The target was a DUF6998 domain-containing protein from unclassified Chloroflexota, possibly just one domain of it.

Target sequence: MPGFDFSHQTDNELLATYSELMEELRQRQVIRTNNNPVADYAEKVAIESLNLSAVGKEQKGFDAVDRKGRKYQIKGRRLTRHNSSRQLGVIRNLDERLFDYLIAVIFDEAFGVKEIWQIPQAFVTRYATLSQHQNGHIFFADPNTLTTGKGVTRIL

Starting binder sequence: NSSSSSGAEEAENQAFIEYLERILKQLLKDMAKVMKELAEILAEGAASGGMTKELKEDYEEYKDQFAMIMELYEYAYGKKEKALAQ

Here is the predicted structure of the unmutated complex.
Amino acid sequence: MPGFDFSHQTDNELLATYSELMEELRQRQVIRTNNNPVADYAEKVAIESLNLSAVGKEQKGFDAVDRKGRKYQIKGRRLTRHNSSRQLGVIRNLDERLFDYLIAVIFDEAFGVKEIWQIPQAFVTRYATLSQHQNGHIFFADPNTLTTGKGVTRIL
Amino acid sequence: NSSSSSGAEEAENQAFIEYLERILKQLLKDMAKVMKELAEILAEGAASGGMTKELKEDYEEYKDQFAMIMELYEYAYGKKEKALAQ
């Protein structure tokens, strides 16, 4: 928010403003909860961009489907001045092949959509690293690798 | 055609090695950041005459983060060594 000066507000006033902003976004259905705007907004962006249908949260291993029944898991990452890591959230049960594609939505600090990648499950499986601590696999949405990745498509 | 496939496999292996090198660099940066957070928590505890319950909980959380980053580093490093041996 360029030009905005928060220096005269207390910590509690800032948190109250944050809460009001998150509730407005929830009412607009940009996010579903007030606690994970990156993940929720990534789902909204991916579904709209690829013309997908959302599935219920009880569905294991994917977030959306297309007209042909292909299954999509959606991960979002916001890049900030303090953390530009491309590490995505943990992928559970990767070996079960529960999705056909991973959609990685990359935001800039201001929540502008910077990149959308459609990544085949086989590519994710080859490139992901195991984390026993997190009981799953970690994928890094590295643009240099994704640009030439077999079957990888850049949507945006 | 196996010779076409062989050339594509070498290029894909090289791309994988380069990916792992970038991942390893990022993981080292992540480790340094977590170590800095741990040092800041210890300094705050010393300045306050001891660690509060909140500081102790934060310290344990960053220690867990460090362990997770080290696990990823070791896994990625092992995969890179295996790919180079091919």

All structures and effects here were predicted by computer and judged at the binding interface, not measured.

The first variant changed the binder's leucine 20 to arginine. Leu20, in the first helix, had no consistent contact with the target. Predicted affinity fell sharply, and the starting sequence remained the working design. The variant could not be placed on the target with confidence. No lost contact explained this, though a long, charged side chain may have disturbed the binder's own packing.

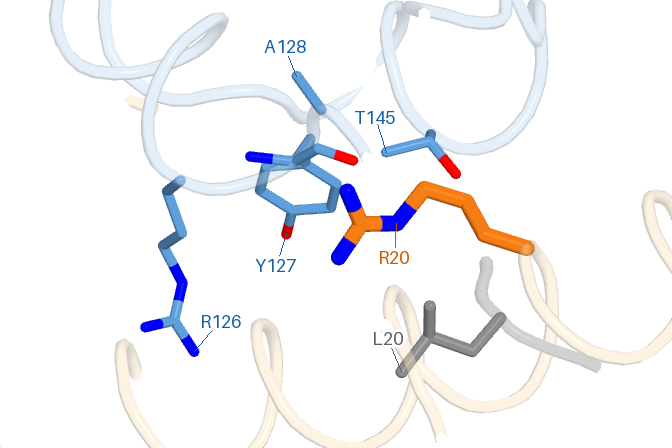
Leucine 20 to arginine, overlaid on the earlier pose near target Arg126, Tyr127, Ala128 and Thr145, with the old side chain gray, the new one orange and target residues blue. Dashes in these pictures mark polar contacts in a single prediction; the description keeps to bonds found in a majority of the models.

Next, arginine 22 to phenylalanine was tried in the same helix. Arg22 lay against the target's loop residue Asp142, formed a salt bridge with it and hydrogen-bonded to the target's Thr145. The mutation brought a large fall in predicted affinity and was dropped. No reliable binding pose emerged. Phenylalanine has neither a charge nor a side-chain hydrogen-bond donor, so it probably left both polar partners unanswered.

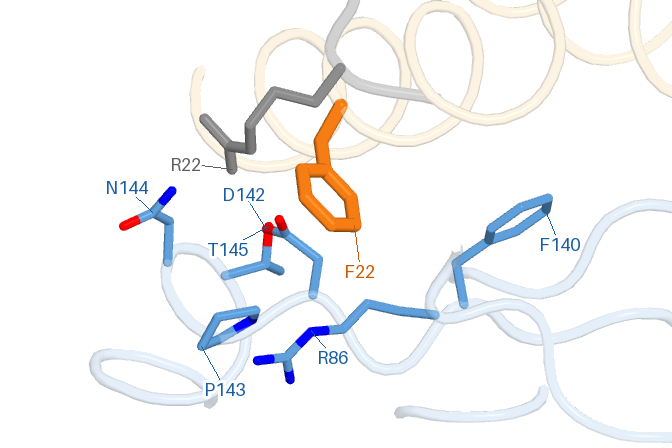
Arginine 22 to phenylalanine, overlaid on the earlier pose near target Phe140, Asp142, Asn144 and Thr145.

One helical turn earlier, a variant took tyrosine 19 to phenylalanine. Tyr19 nestled among the target's Tyr127, Phe140, Asp142 and Thr145 and made a hydrogen bond to the backbone of Phe140. Predicted affinity fell steeply, so tyrosine stayed. The binder's position on the target became uncertain. Since the two side chains differ only by a hydroxyl, the backbone hydrogen bond was probably an important anchor, for which a ring alone could not substitute.

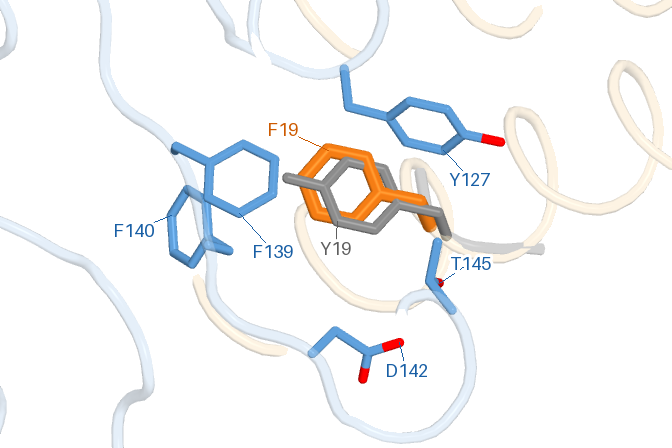
Tyrosine 19 to phenylalanine, overlaid on the earlier pose near target Tyr127, Phe140, Asp142 and Thr145.

The mutation of isoleucine 23 to valine shortened a first-helix side chain that rested on the target's Phe140. Predicted affinity rose sharply, and this variant became the working design. Val23 still touched Phe140, and the binder's Gln26 now reached that ring too. Valine keeps isoleucine's branched, hydrophobic character with one carbon fewer, which may have let the helix settle more snugly against the target's loop.

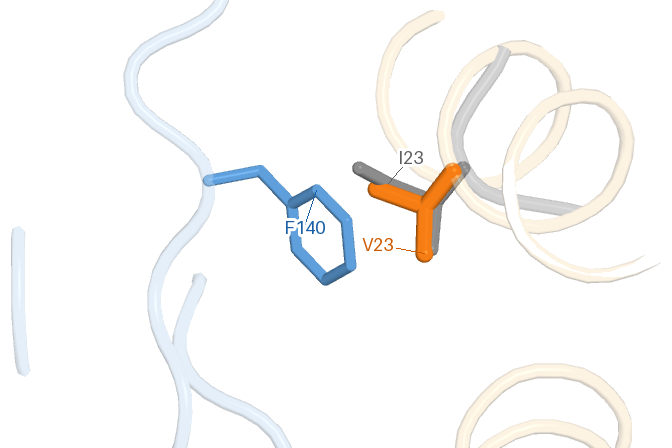
Isoleucine 23 to valine, beside target Phe140.

With Val23 in place, arginine 22 to histidine was tested. The arginine still had its salt bridge to the target's Asp142 and its hydrogen bond to Thr145. A large fall in predicted affinity followed, and the working design was unchanged. This variant had no dependable pose. Histidine can form hydrogen bonds, but it is shorter than arginine and mostly uncharged at neutral pH. Together with the phenylalanine result, this suggested that the site needed reach and positive charge.

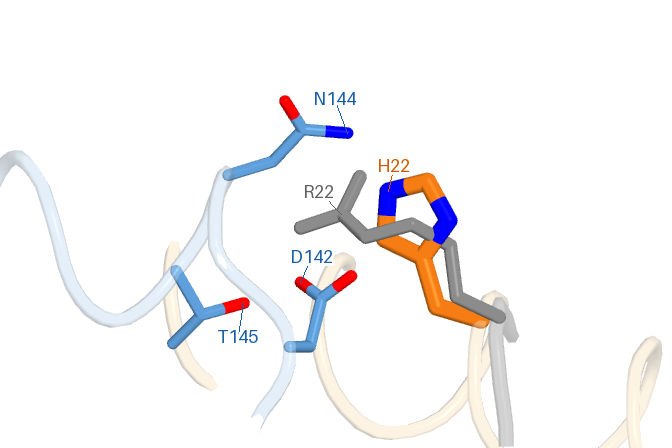
Arginine 22 to histidine, with target Asp142, Asn144 and Thr145.

In the binder's second helix, a variant changed leucine 72 to phenylalanine. Leu72 sat against the target's strand residues Thr129 and Ile138, as well as Phe140. Predicted affinity fell far below that of the working design, and leucine was retained. The prediction could not settle on a bound arrangement. Phenylalanine is also hydrophobic, so the likely problem was shape: a broad, rigid ring in a space that suited a smaller branched side chain.

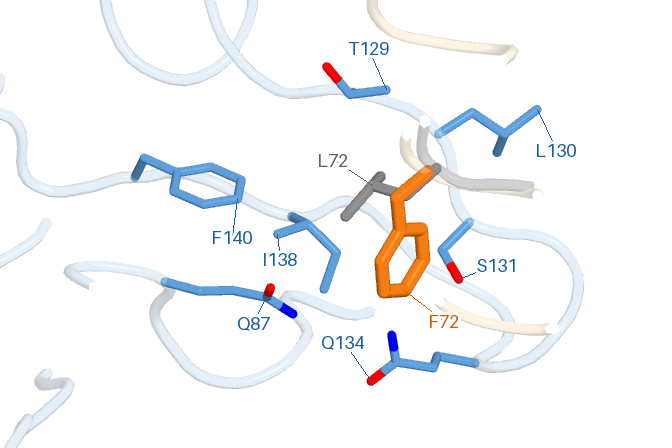
Leucine 72 to phenylalanine, overlaid on the earlier pose near target Thr129, Ile138 and Phe140.

Back in the first helix came glutamine 26 to phenylalanine. Gln26 touched the target's Ser85 and Phe140, both in loops. The mutation was set aside after predicted affinity fell heavily. Phe26 touched the same two residues, so the contacts did not explain the loss. A flexible, polar amide may simply have fitted beside the serine better than a bulky ring did.

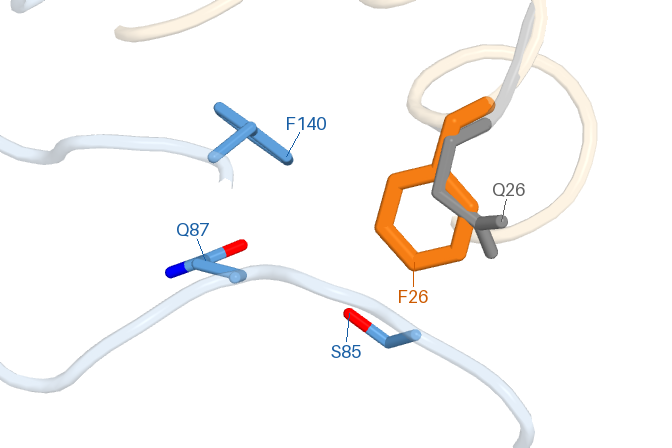
Glutamine 26 to phenylalanine, with target Ser85, Gln87 and Phe140.

Changing glutamate 71 to glutamine removed a negative charge from the second helix. Glu71 lay along the target's Ser131, Gln132 and His133, hydrogen-bonding to Ser131 and to the backbone of the other two. Predicted affinity held about level, and the working design kept glutamate. Gln71 lost touch with Ser131 but preserved both backbone bonds and also hydrogen-bonded to the side chains of Gln132 and His133. The exchange seemed to balance out, suggesting that hydrogen bonding mattered more here than charge.

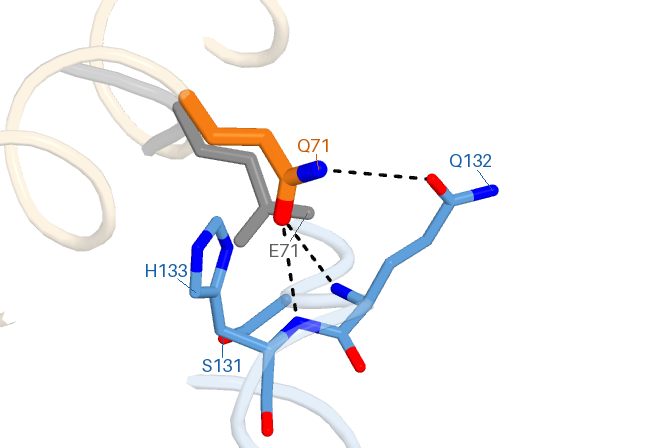
Glutamate 71 to glutamine, with target Ser131, Gln132 and His133.

Further along that helix, the next variant carried alanine 76 to serine. Ala76 only grazed the target's Thr129. There was a clear rise in predicted affinity, and Ser76 joined Val23 in the working design. The serine formed a hydrogen bond with Thr129. Its hydroxyl probably turned a marginal contact into a useful polar one while adding very little bulk.

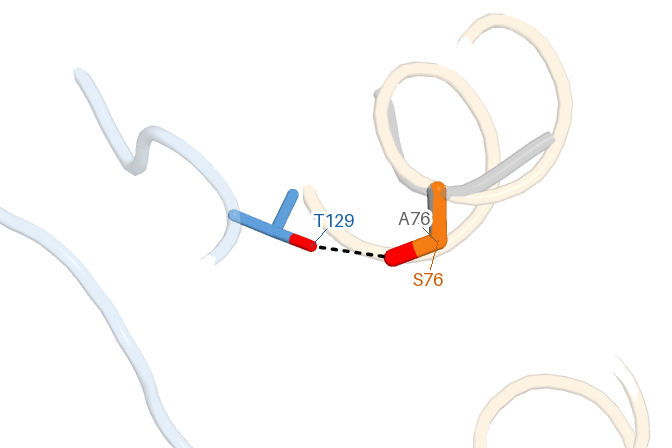
Alanine 76 to serine, beside target Thr129.

Near the start of the first helix, glutamate 12 to arginine reversed a charge. Glu12 had only slight contact with the target's Arg126 and Tyr127. Predicted affinity fell by a wide margin, and the mutation was not kept. No trustworthy pose was found. So light a contact did not readily account for the loss, but electrostatic forces act at a distance, and an attraction to Arg126 may have become a repulsion.

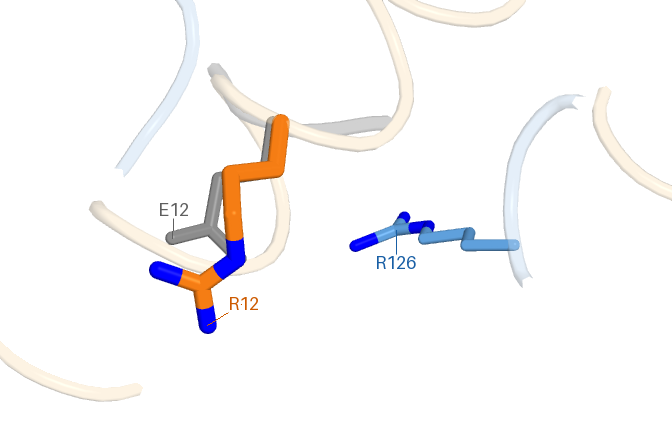
Glutamate 12 to arginine, overlaid on the earlier pose near target Arg126.

Another variant changed tyrosine 19 to glutamate. The tyrosine still contacted the target's Tyr127, Phe140, Asp142 and Thr145, with its hydrogen bond to the Phe140 backbone. The result was a steep fall in predicted affinity, leaving the working design as it was. The modelled complex was too uncertain to show new contacts. Like phenylalanine, glutamate lacked the hydroxyl donor. It also gave up the ring and may have brought a negative charge too close to Asp142.

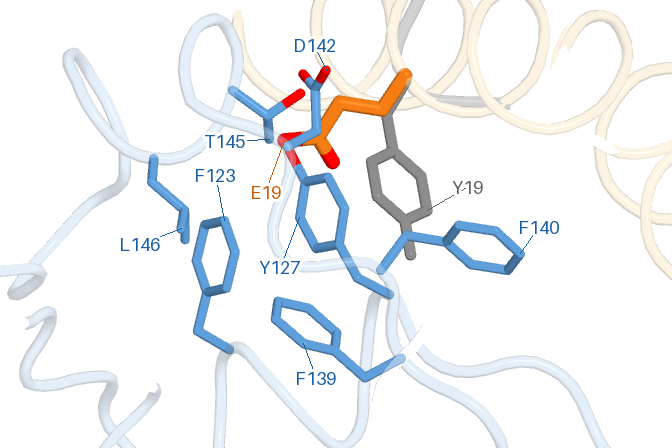
Tyrosine 19 to glutamate, overlaid on the earlier pose near target Tyr127, Phe140, Asp142 and Thr145.

The mutation of lysine 33 to glycine removed a whole side chain from the first helix. Lys33 hydrogen-bonded to the backbone of the target's loop residue His82. Predicted affinity scarcely moved, and lysine stayed in the working design. Gly33 had no lasting contact with the target. The lost bond evidently contributed little, perhaps because it came from a flexible side chain at the rim of the interface, where water competes well.

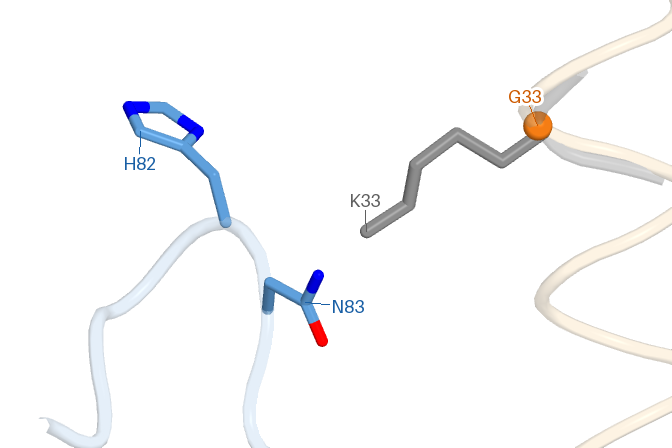
Lysine 33 to glycine, with target His82 and Asn83.

Then came tyrosine 19 to methionine, replacing the ring that lay among the target's Tyr127, Phe140, Asp142 and Thr145 and the bond to the Phe140 backbone. Predicted affinity fell greatly, and the variant was discarded. Its placement on the target was unreliable. Methionine offered hydrophobic surface but no hydroxyl. Phenylalanine, glutamate and methionine all lacked that group, which pointed to a need for a hydrogen-bond donor held where tyrosine's ring put it.

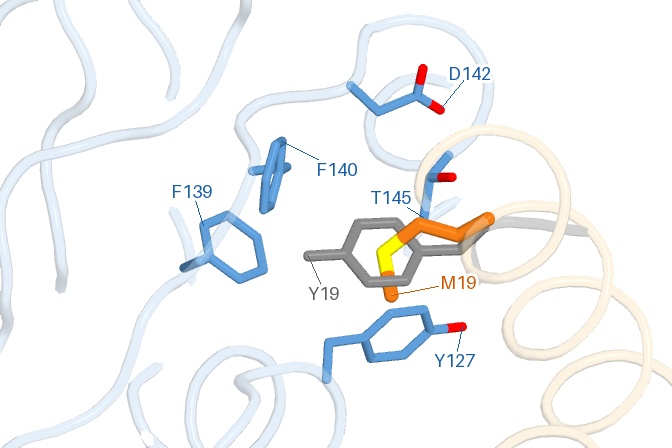
Tyrosine 19 to methionine, overlaid on the earlier pose near target Tyr127, Phe140, Asp142 and Thr145.

A variant with glutamine 26 to histidine altered the side chain that touched the target's Ser85 and Phe140. Here predicted affinity fell sharply, so glutamine was retained. The binder could not be positioned with any confidence. Because histidine is polar, the hydrophobicity of phenylalanine could not explain both losses at this position. A rigid ring, common to both replacements, was the more likely difficulty.

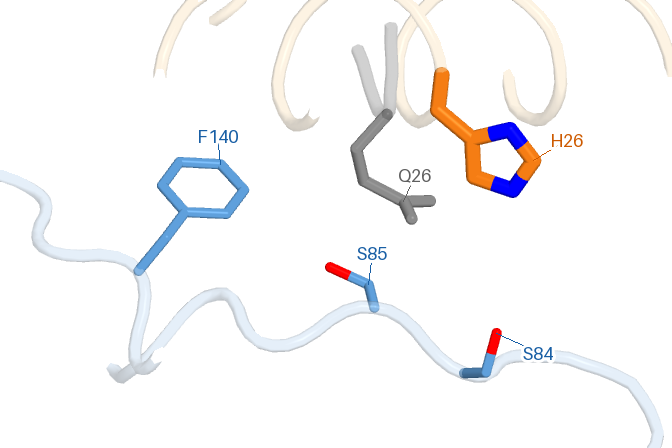
Glutamine 26 to histidine, overlaid on the earlier pose near target Ser84, Ser85 and Phe140.

Toward the end of the second helix, lysine 79 to arginine exchanged one positive side chain for another. Lys79 hydrogen-bonded to the backbone of the target's Arg126 and Ala128. Predicted affinity was essentially unchanged, and the mutation was not carried forward. Arg79 kept both bonds and added others to the target's Tyr127 backbone and to Thr129. The extra bonds brought no evident gain, possibly because the cost of stripping water from these groups offset them.

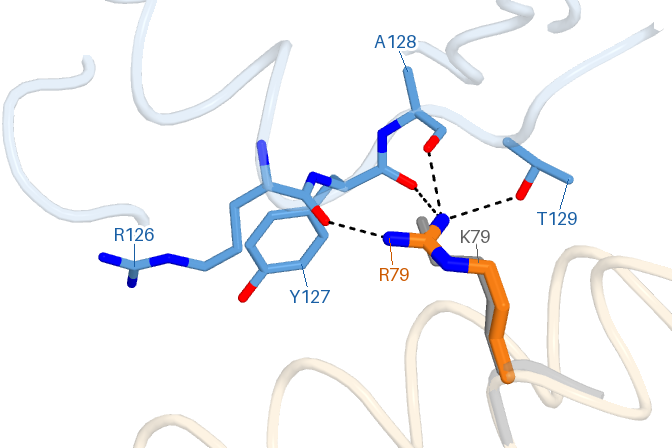
Lysine 79 to arginine, with target Arg126, Tyr127, Ala128 and Thr129.

In the first helix, aspartate 30 to arginine was tested. Asp30 just brushed the target's Ser85 and Gln87. Predicted affinity suffered a large fall, and aspartate remained. The variant yielded no credible pose. The faint original contacts did not explain this, although the much longer side chain might have crowded the loop or been repelled by the target's nearby Arg77.

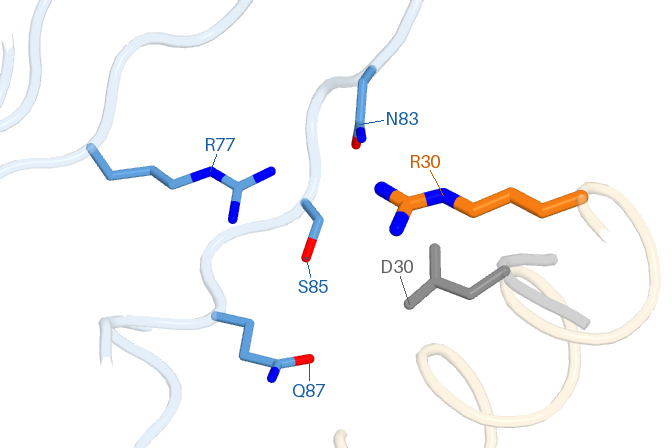
Aspartate 30 to arginine, overlaid on the earlier pose near target Arg77, Asn83, Ser85 and Gln87.

The best design overall carried two mutations, isoleucine 23 to valine and alanine 76 to serine. Its interface was modelled with confidence, and its predicted affinity was far above that of the starting binder.

Final binder sequence: NSSSSSGAEEAENQAFIEYLERVLKQLLKDMAKVMKELAEILAEGAASGGMTKELKEDYEEYKDQFAMIMELYEYSYGKKEKALAQ

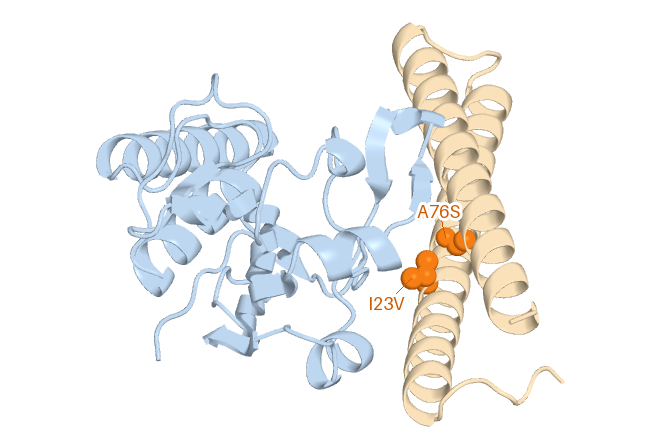
The whole final complex, with the target pale blue, the binder pale orange and the side chains that differ from the start as orange spheres.

The predictions favored a binder that surrounded the target's Phe140 with closely fitted side chains and anchored itself through polar contacts. In the first helix, that meant tyrosine at 19 to bond with the Phe140 backbone, arginine at 22 for the target's Asp142 and Thr145, the compact valine at 23 and a flexible glutamine at 26. The binder's Phe16 and Leu27 also touched the target's Tyr127 and Phe140 respectively, but were not varied.

In the second helix, the predictions favored leucine at 72 against the target's Thr129, Ile138 and Phe140, and a small hydroxyl-bearing serine at 76 for Thr129. Position 71 accepted glutamate or glutamine, and position 79 lysine or arginine, each preserving hydrogen bonds to the target's backbone. The binder's Met68 and Tyr75 made further, untested contacts, while its Lys33 appeared dispensable. The changes to avoid were replacing Tyr19, putting rings at binder positions 22, 26 or 72, and introducing arginine at 12, 20 or 30, even though the original residues at those last three sites had little or no contact with the target.